Designing a minibinder against a Rhizobium family 29 glycosyltransferase

Target, a glycosyltransferase family 29 protein from Rhizobium: MDRSVLDRVRTIAVIGNGAVDRRYAATIESHDLIIRFNDCRNFEECATRTDVVAVCNIGRAAKKLLSSPDWRNRPCVLEASQIWSTRDPLILPAMKRRLAESHPDLYDLCDDHTNDFGLFCAQTKKQHVVIPQSSYEAVFEELTAYWSGSYVTPSSGVIAISGALARFPNATITLAGFGHEGWEGHPFSAEKLLVDIWCQTTRVRRLENP

Starting binder, the first reference: MKKYGLTGEEYEEIKEAYMRLLAIYYPLFGREPTEEDIKLHEEKFEEIAKEVIASGEKNLRQEIIKRGLLFIASKLRR

Co-folded model of the target and the binder:
Amino acid sequence: MDRSVLDRVRTIAVIGNGAVDRRYAATIESHDLIIRFNDCRNFEECATRTDVVAVCNIGRAAKKLLSSPDWRNRPCVLEASQIWSTRDPLILPAMKRRLAESHPDLYDLCDDHTNDFGLFCAQTKKQHVVIPQSSYEAVFEELTAYWSGSYVTPSSGVIAISGALARFPNATITLAGFGHEGWEGHPFSAEKLLVDIWCQTTRVRRLENP
Amino acid sequence: MKKYGLTGEEYEEIKEAYMRLLAIYYPLFGREPTEEDIKLHEEKFEEIAKEVIASGEKNLRQEIIKRGLLFIASKLRR
Repeated sequence: MDRSVLDRVRTIAVIGNGAVDRRYAATIESHDLIIRFNDCRNFEECATRTDVVAVCNIGRAAKKLLSSPDWRNRPCVLEASQIWSTRDPLILPAMKRRLAESHPDLYDLCDDHTNDFGLFCAQTKKQHVVIPQSSYEAVFEELTAYWSGSYVTPSSGVIAISGALARFPNATITLAGFGHEGWEGHPFSAEKLLVDIWCQTTRVRRLENP
Repeated sequence: MKKYGLTGEEYEEIKEAYMRLLAIYYPLFGREPTEEDIKLHEEKFEEIAKEVIASGEKNLRQEIIKRGLLFIASKLRR
């Protein structure tokens, strides 16, 4: 995708896997680009159009998606023209060293499946985008500066928002389905603060919750 | 002081973190900080740190960084 196409994207909807009120379906459908995550769990509830499926491309989560015919044949995945791998392989050596001490039981979390998603995209004529190291590091630096507790990794959600901010400089981003909860390895309370601060910069907004 | 204050080392570490966040946020919104921006933020950081240390907050680093991020965001709004 060339630079001029990216500059023309003005509105992006980023739809997490939490609950989204069905009243917002038409609003979501009206965006230039619609990003959903992994299994697209709220696909049927709020809207059907999907342009991007962002995935965790490392560890067991990645392996599970790749081995699942149900995922590959999911309507959101079939429709999407792009798959985004949220974790640039360049981050993995440092991440593996950090986690070897703090979370040795997660020995396979940094197993890299990025090339397998690339092959899937080549076979299905989708664009494979890897969110660059810089977008991950921006989130990691902010969370580390703020959060004194330990955590495993930022969520794919905040990494993808960071990536979208950088990739589409002229776009506003509308969020729905982000409850900031789930796997305890993600620092969700700190991530909520981060997203709330982004919303004060006028480039990110939360869709109103019912 | 360590109970409700900062050592000199802690102060400099938090200031360094703030200035790194400045360097991250400006380019994310299509800007580069000028020398005047950097000076403004160094002065604001000192102001924030003094206020938070005097406030009796228990999580000094978190509160300083939170207020700092809000100020950075306000400068990038306009």

All structures and binding outcomes here come from computation, and none has been measured.

Q: What does L21T do in the binder's first helix?

A: It is predicted to destabilize the complex severely. Leu21 rests against the target's Glu142 and Ala145, whereas the threonine variant has no reliable binding pose. A shorter, more polar side chain probably cannot cover that patch.

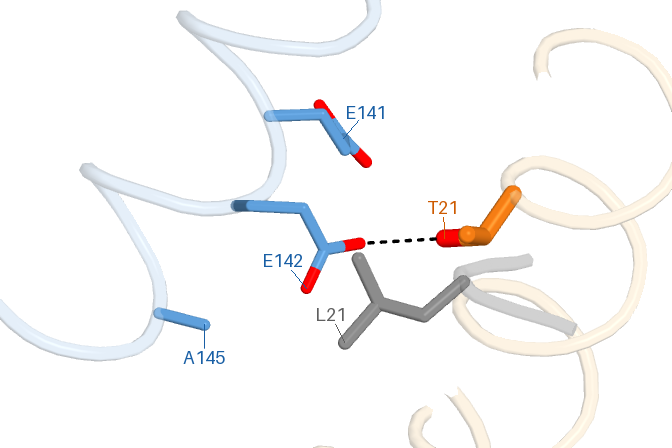
L21T near target Glu141, Glu142 and Ala145, with the old side chain gray, the new one orange and target residues blue. In every panel, a dashed line is a polar contact in that particular model; the description keeps to bonds found in a majority of the models.

Q: How does D37L, in the second helix, fare?

A: It comes out ahead in the prediction and becomes the reference. Neither aspartate nor leucine keeps contact with the target, so the interface does not explain the gain. Leucine's greater preference for helices may help the binder's fold.

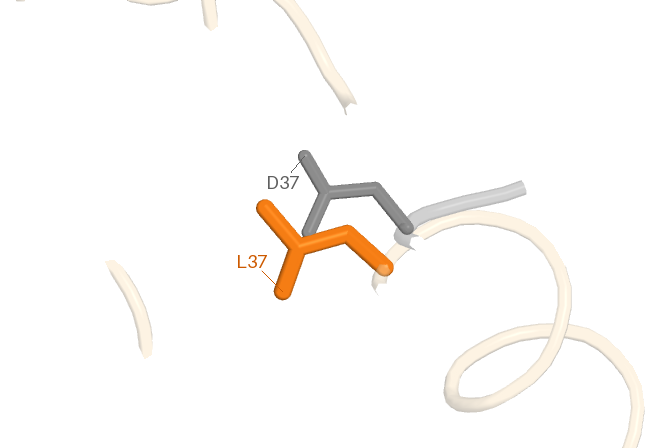
D37L, with no target residue close enough to draw.

Q: What happens when I24V, F29L, N59S and L69T are combined?

A: The set is heavily disfavored by the calculation, and no trustworthy pose emerges. In the reference, Ile24 lies against target Ala138 and Glu141, Phe29 against Thr201 and Arg203, and Leu69 against Ile197, while the loop residue Asn59 only grazes Ser148. Every replacement shrinks a side chain, plausibly loosening the fit, but none can be blamed individually.

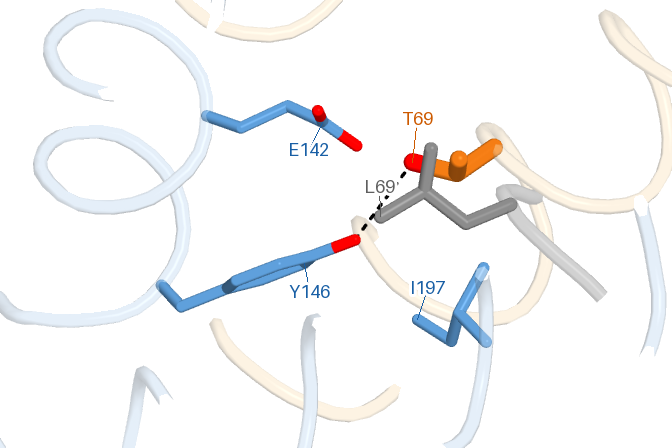
L69T with target Glu142, Tyr146 and Ile197.

Q: What is the effect of L40E in the second helix?

A: The prediction is essentially unchanged, and the reference stays. Neither residue engages the target, which may be why a charge is tolerated here.

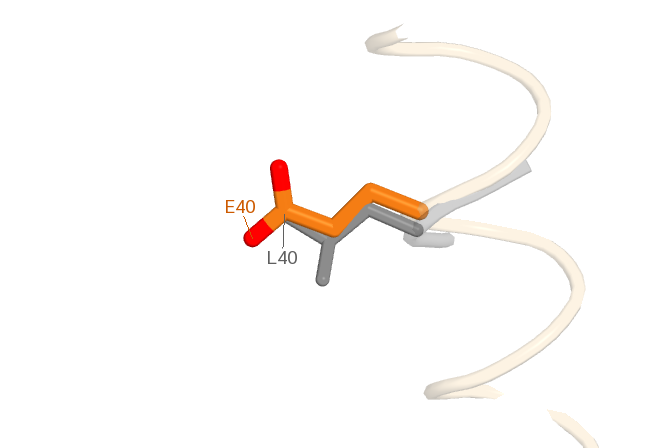
L40E, with no target residue within drawing range.

Q: How does Y25S play out in the first helix?

A: It is expected to enhance affinity greatly and is carried forward. Tyr25 hydrogen-bonds to target Glu142 and Trp198 and packs against both, as well as Ile197. Serine keeps only the hydrogen bond to Glu142. Meanwhile, binder Leu28 gives up a backbone hydrogen bond to target Arg203 and settles against Ser162 and Trp198. The bulky ring may have been preventing a closer fit, with serine supplying a hydroxyl in much less space.

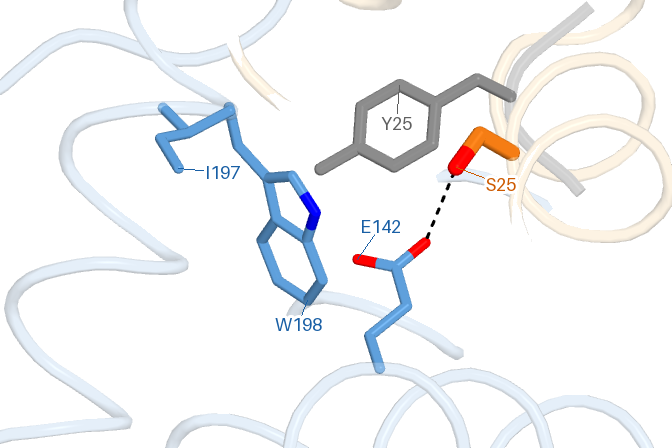
Y25S beside target Glu142, Ile197 and Trp198.

Q: What about L70E in the third helix?

A: It performs about as well in silico, so the reference is retained. Both side chains lean on target Ile197, suggesting that glutamate's carbon stem can stand in for leucine.

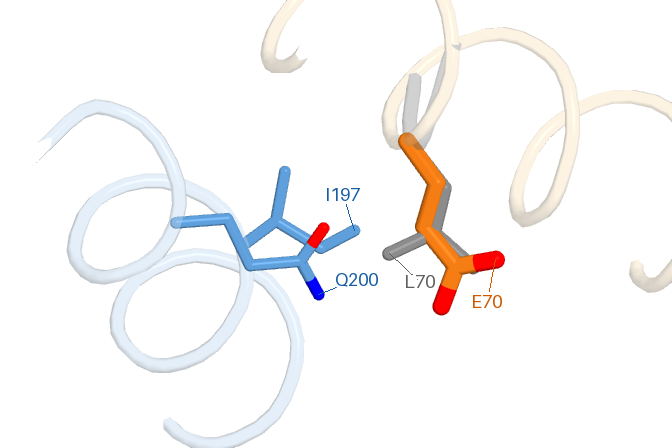
L70E with target Ile197 and Gln200.

Q: What follows from P27E in the first helix?

A: This round falls far behind in the prediction. Neither residue has a lasting target contact, although target Tyr146 exchanges binder Lys66 for Leu69 as a packing partner. That hardly explains so large a loss. Proline may shape the helix in a way that positions the neighboring Leu28 and Phe29.

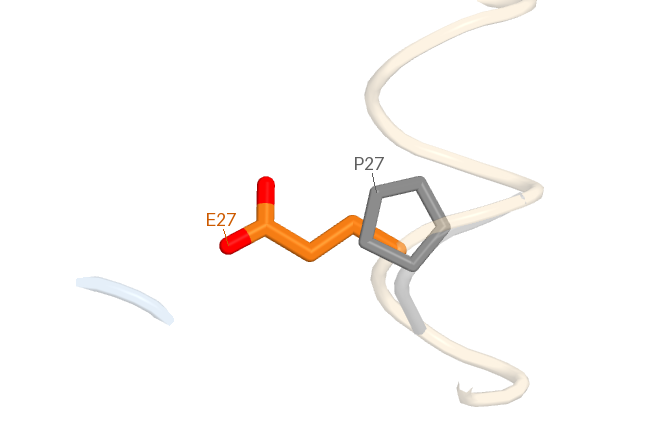
P27E, with no target residue near enough to show.

Q: How does the binder respond to R77Y, at the end of the third helix?

A: The replacement is expected to reduce affinity sharply. Arg77 hydrogen-bonds to target Gln200, including its backbone, and lies along Thr201 and Thr202. With tyrosine, the model finds no convincing pose. A stiff ring probably cannot reproduce arginine's flexible reach and hydrogen-bond donors.

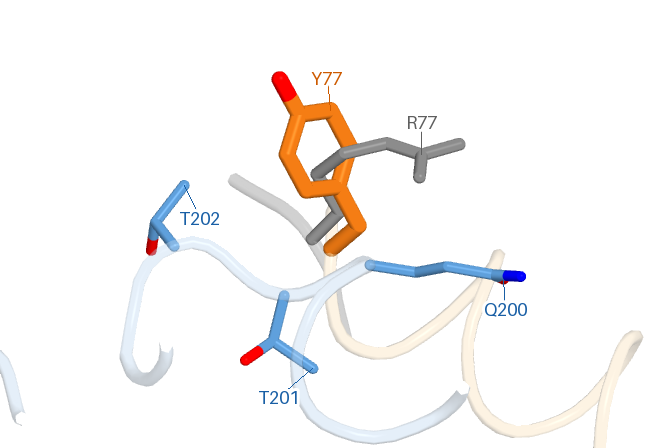
R77Y near target Gln200, Thr201 and Thr202.

Q: And R78Q, at the binder's tip?

A: The calculation shows no real preference, and the reference stands. Neither residue holds on to the target. Binder Ile24 picks up contact with target Glu142, without evident benefit.

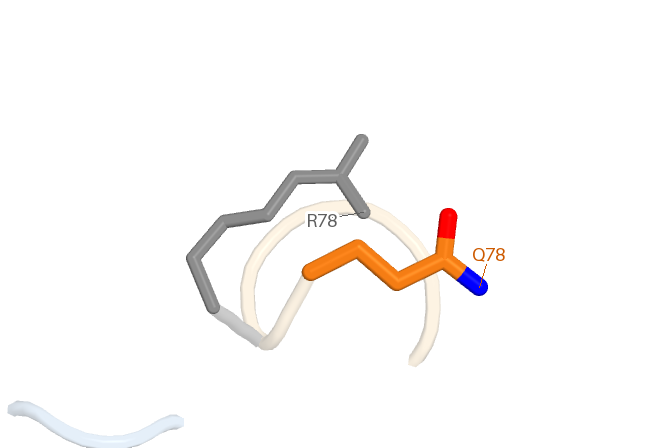
R78Q, with no target residue close enough to appear.

Q: What do L28I, L69I, A73S and R77T do together?

A: They underperform badly in silico, leaving the pose uncertain. In the reference, Leu28 nestles against target Ser162, Leu165 and Trp198, Leu69 and Ala73 touch Ile197, and Arg77 bonds to Gln200. Altered branching, added polarity beside Ile197 and a shorter reach toward Gln200 could each contribute, but this round cannot separate them.

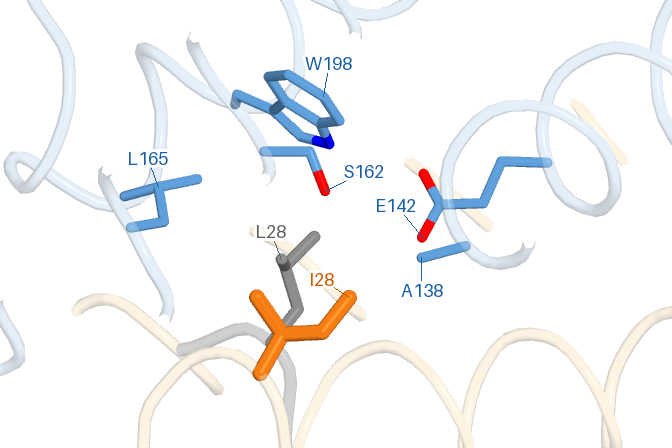
L28I, with the variant laid onto the earlier design's pose, among target Ala138, Glu142, Ser162, Leu165 and Trp198.

Q: What does L28Y do by itself?

A: It is strongly disfavored by the calculation. Leucine's packing against target Ser162, Leu165 and Trp198 gives way to a complex with no dependable pose. Tyrosine is probably too long and flat for this largely nonpolar site.

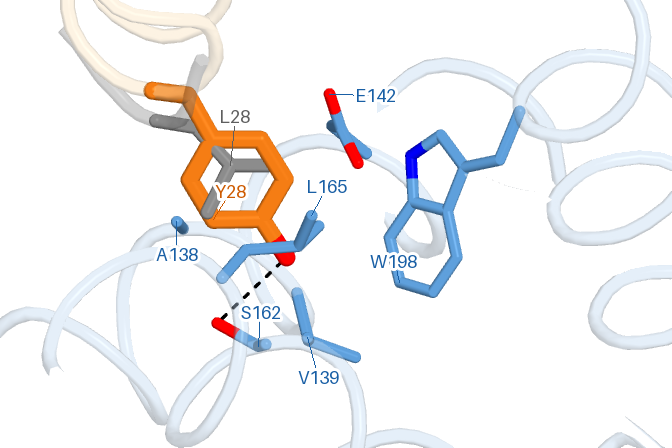
L28Y amid target Ala138, Val139, Glu142, Ser162, Leu165 and Trp198.

Q: How does the combination of Y26F, L40E, L70E and K75L fare?

A: It is predicted to stabilize the complex, and all four replacements enter the reference. Positions 26, 40 and 75 make no persistent target contact before or after, and Glu70 touches target Ile197 as leucine does. Binder Leu28 now also reaches target Ala138, and Leu69 reaches Glu142. L40E and L70E were each neutral alone, which hints that the more hydrophobic Phe26 or Leu75 helps indirectly, but neither is tested separately.

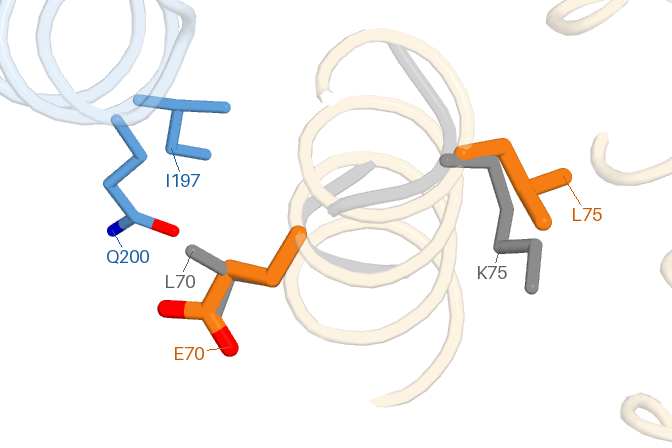
L70E and K75L with target Ile197 and Gln200.

Q: What comes of E70H?

A: It comes out behind in the prediction, so Glu70 stays. Histidine keeps the contact with target Ile197 and adds a hydrogen bond to Tyr146. However, binder Leu21 and Arg61 lose their contacts with target Ala145, and binder Gln62 shifts from Tyr146 toward Thr144 and Ala145. The new bond may come at the cost of a better arrangement elsewhere.

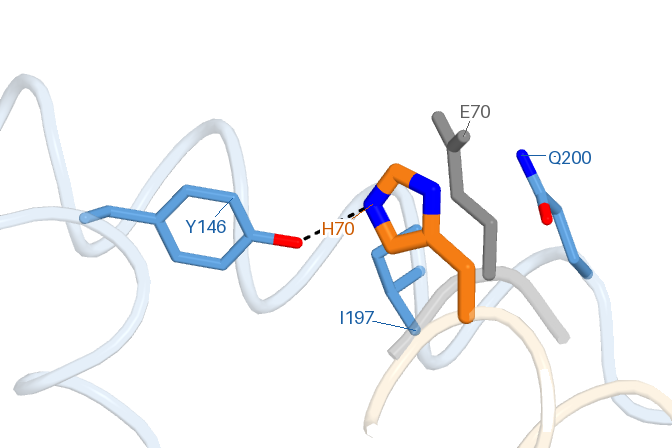
E70H beside target Tyr146, Ile197 and Gln200.

Q: How does L28V compare with the reference?

A: A steep drop in affinity is predicted. Leu28 spans target Ala138, Ser162, Leu165 and Trp198, while valine yields no credible pose, probably because it is too short. Together with the tyrosine result and the less conclusive isoleucine combination, this suggests that the site selects for leucine's size and shape.

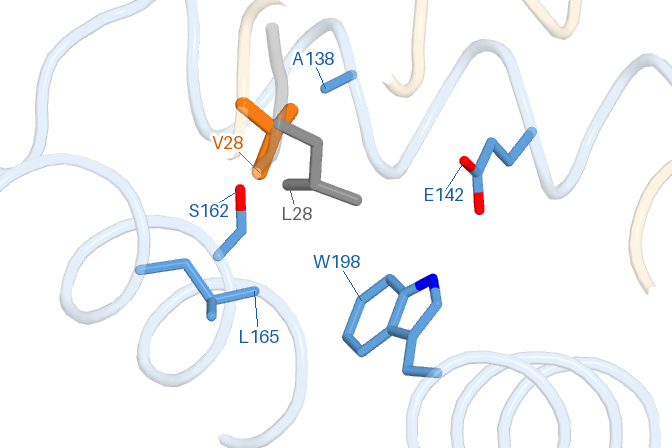
L28V, with the variant laid onto the earlier design's pose, near target Ala138, Glu142, Ser162, Leu165 and Trp198.

Q: What does R20H do in the first helix?

A: It underperforms by a wide margin in silico. Arg20 forms a salt bridge with target Glu141, whereas histidine makes no stable target contact. Being shorter and mostly uncharged, it probably cannot maintain that pairing.

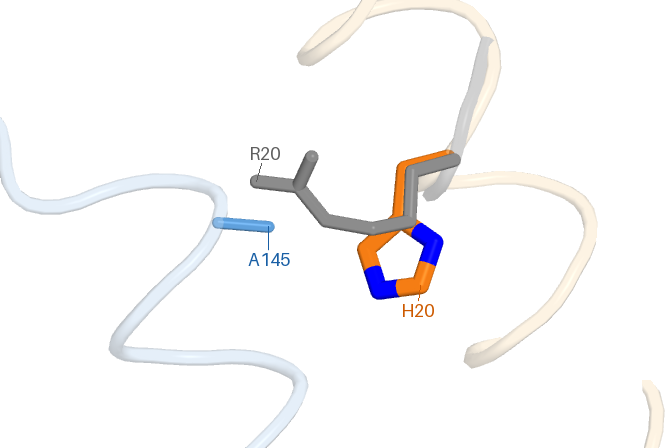
R20H, with the old binder laid onto the new pose and target Ala145 drawn.

Q: Which design is best overall?

A: The one carrying Y25S, Y26F, D37L, L40E, L70E and K75L, which far outperforms the starting binder in silico and has a confidently modelled interface.

Its sequence: MKKYGLTGEEYEEIKEAYMRLLAISFPLFGREPTEELIKEHEEKFEEIAKEVIASGEKNLRQEIIKRGLEFIASLLRR

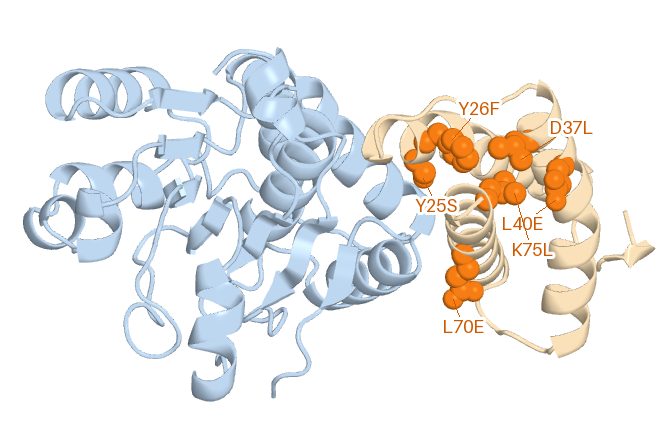
The whole final complex, with the target pale blue, the binder pale orange and side chains that differ from the start as orange spheres.

Q: What does this target want from a binder?

A: On the binder's first helix, the predictions favor a long positive side chain at position 20 for target Glu141, leucine at 21 against Glu142 and Ala145, and a small hydrogen-bonding residue at 25 for Glu142. They favor leucine at 28, against Ala138, Ser162, Leu165 and Trp198, with proline just before it. Binder Ile24 and Phe29 extend the packing, though neither is tested alone.

On the third helix, binder Arg61, Gln62, Ile65 and Lys66 cover the target's Ala145 and Tyr146 region, and nonpolar Leu69 meets Ile197, although their individual importance is unresolved. The predictions accept leucine or glutamate at 70 and favor arginine at 77, reaching the backbone of target Gln200.

They disfavor threonine at 21, a bulky tyrosine at 25, glutamate at 27, a larger or smaller residue at 28, histidine at 20 or 70, and tyrosine at 77. Additional contacts alone do not assure a better prediction, and positions away from the target, such as 37, can still improve it.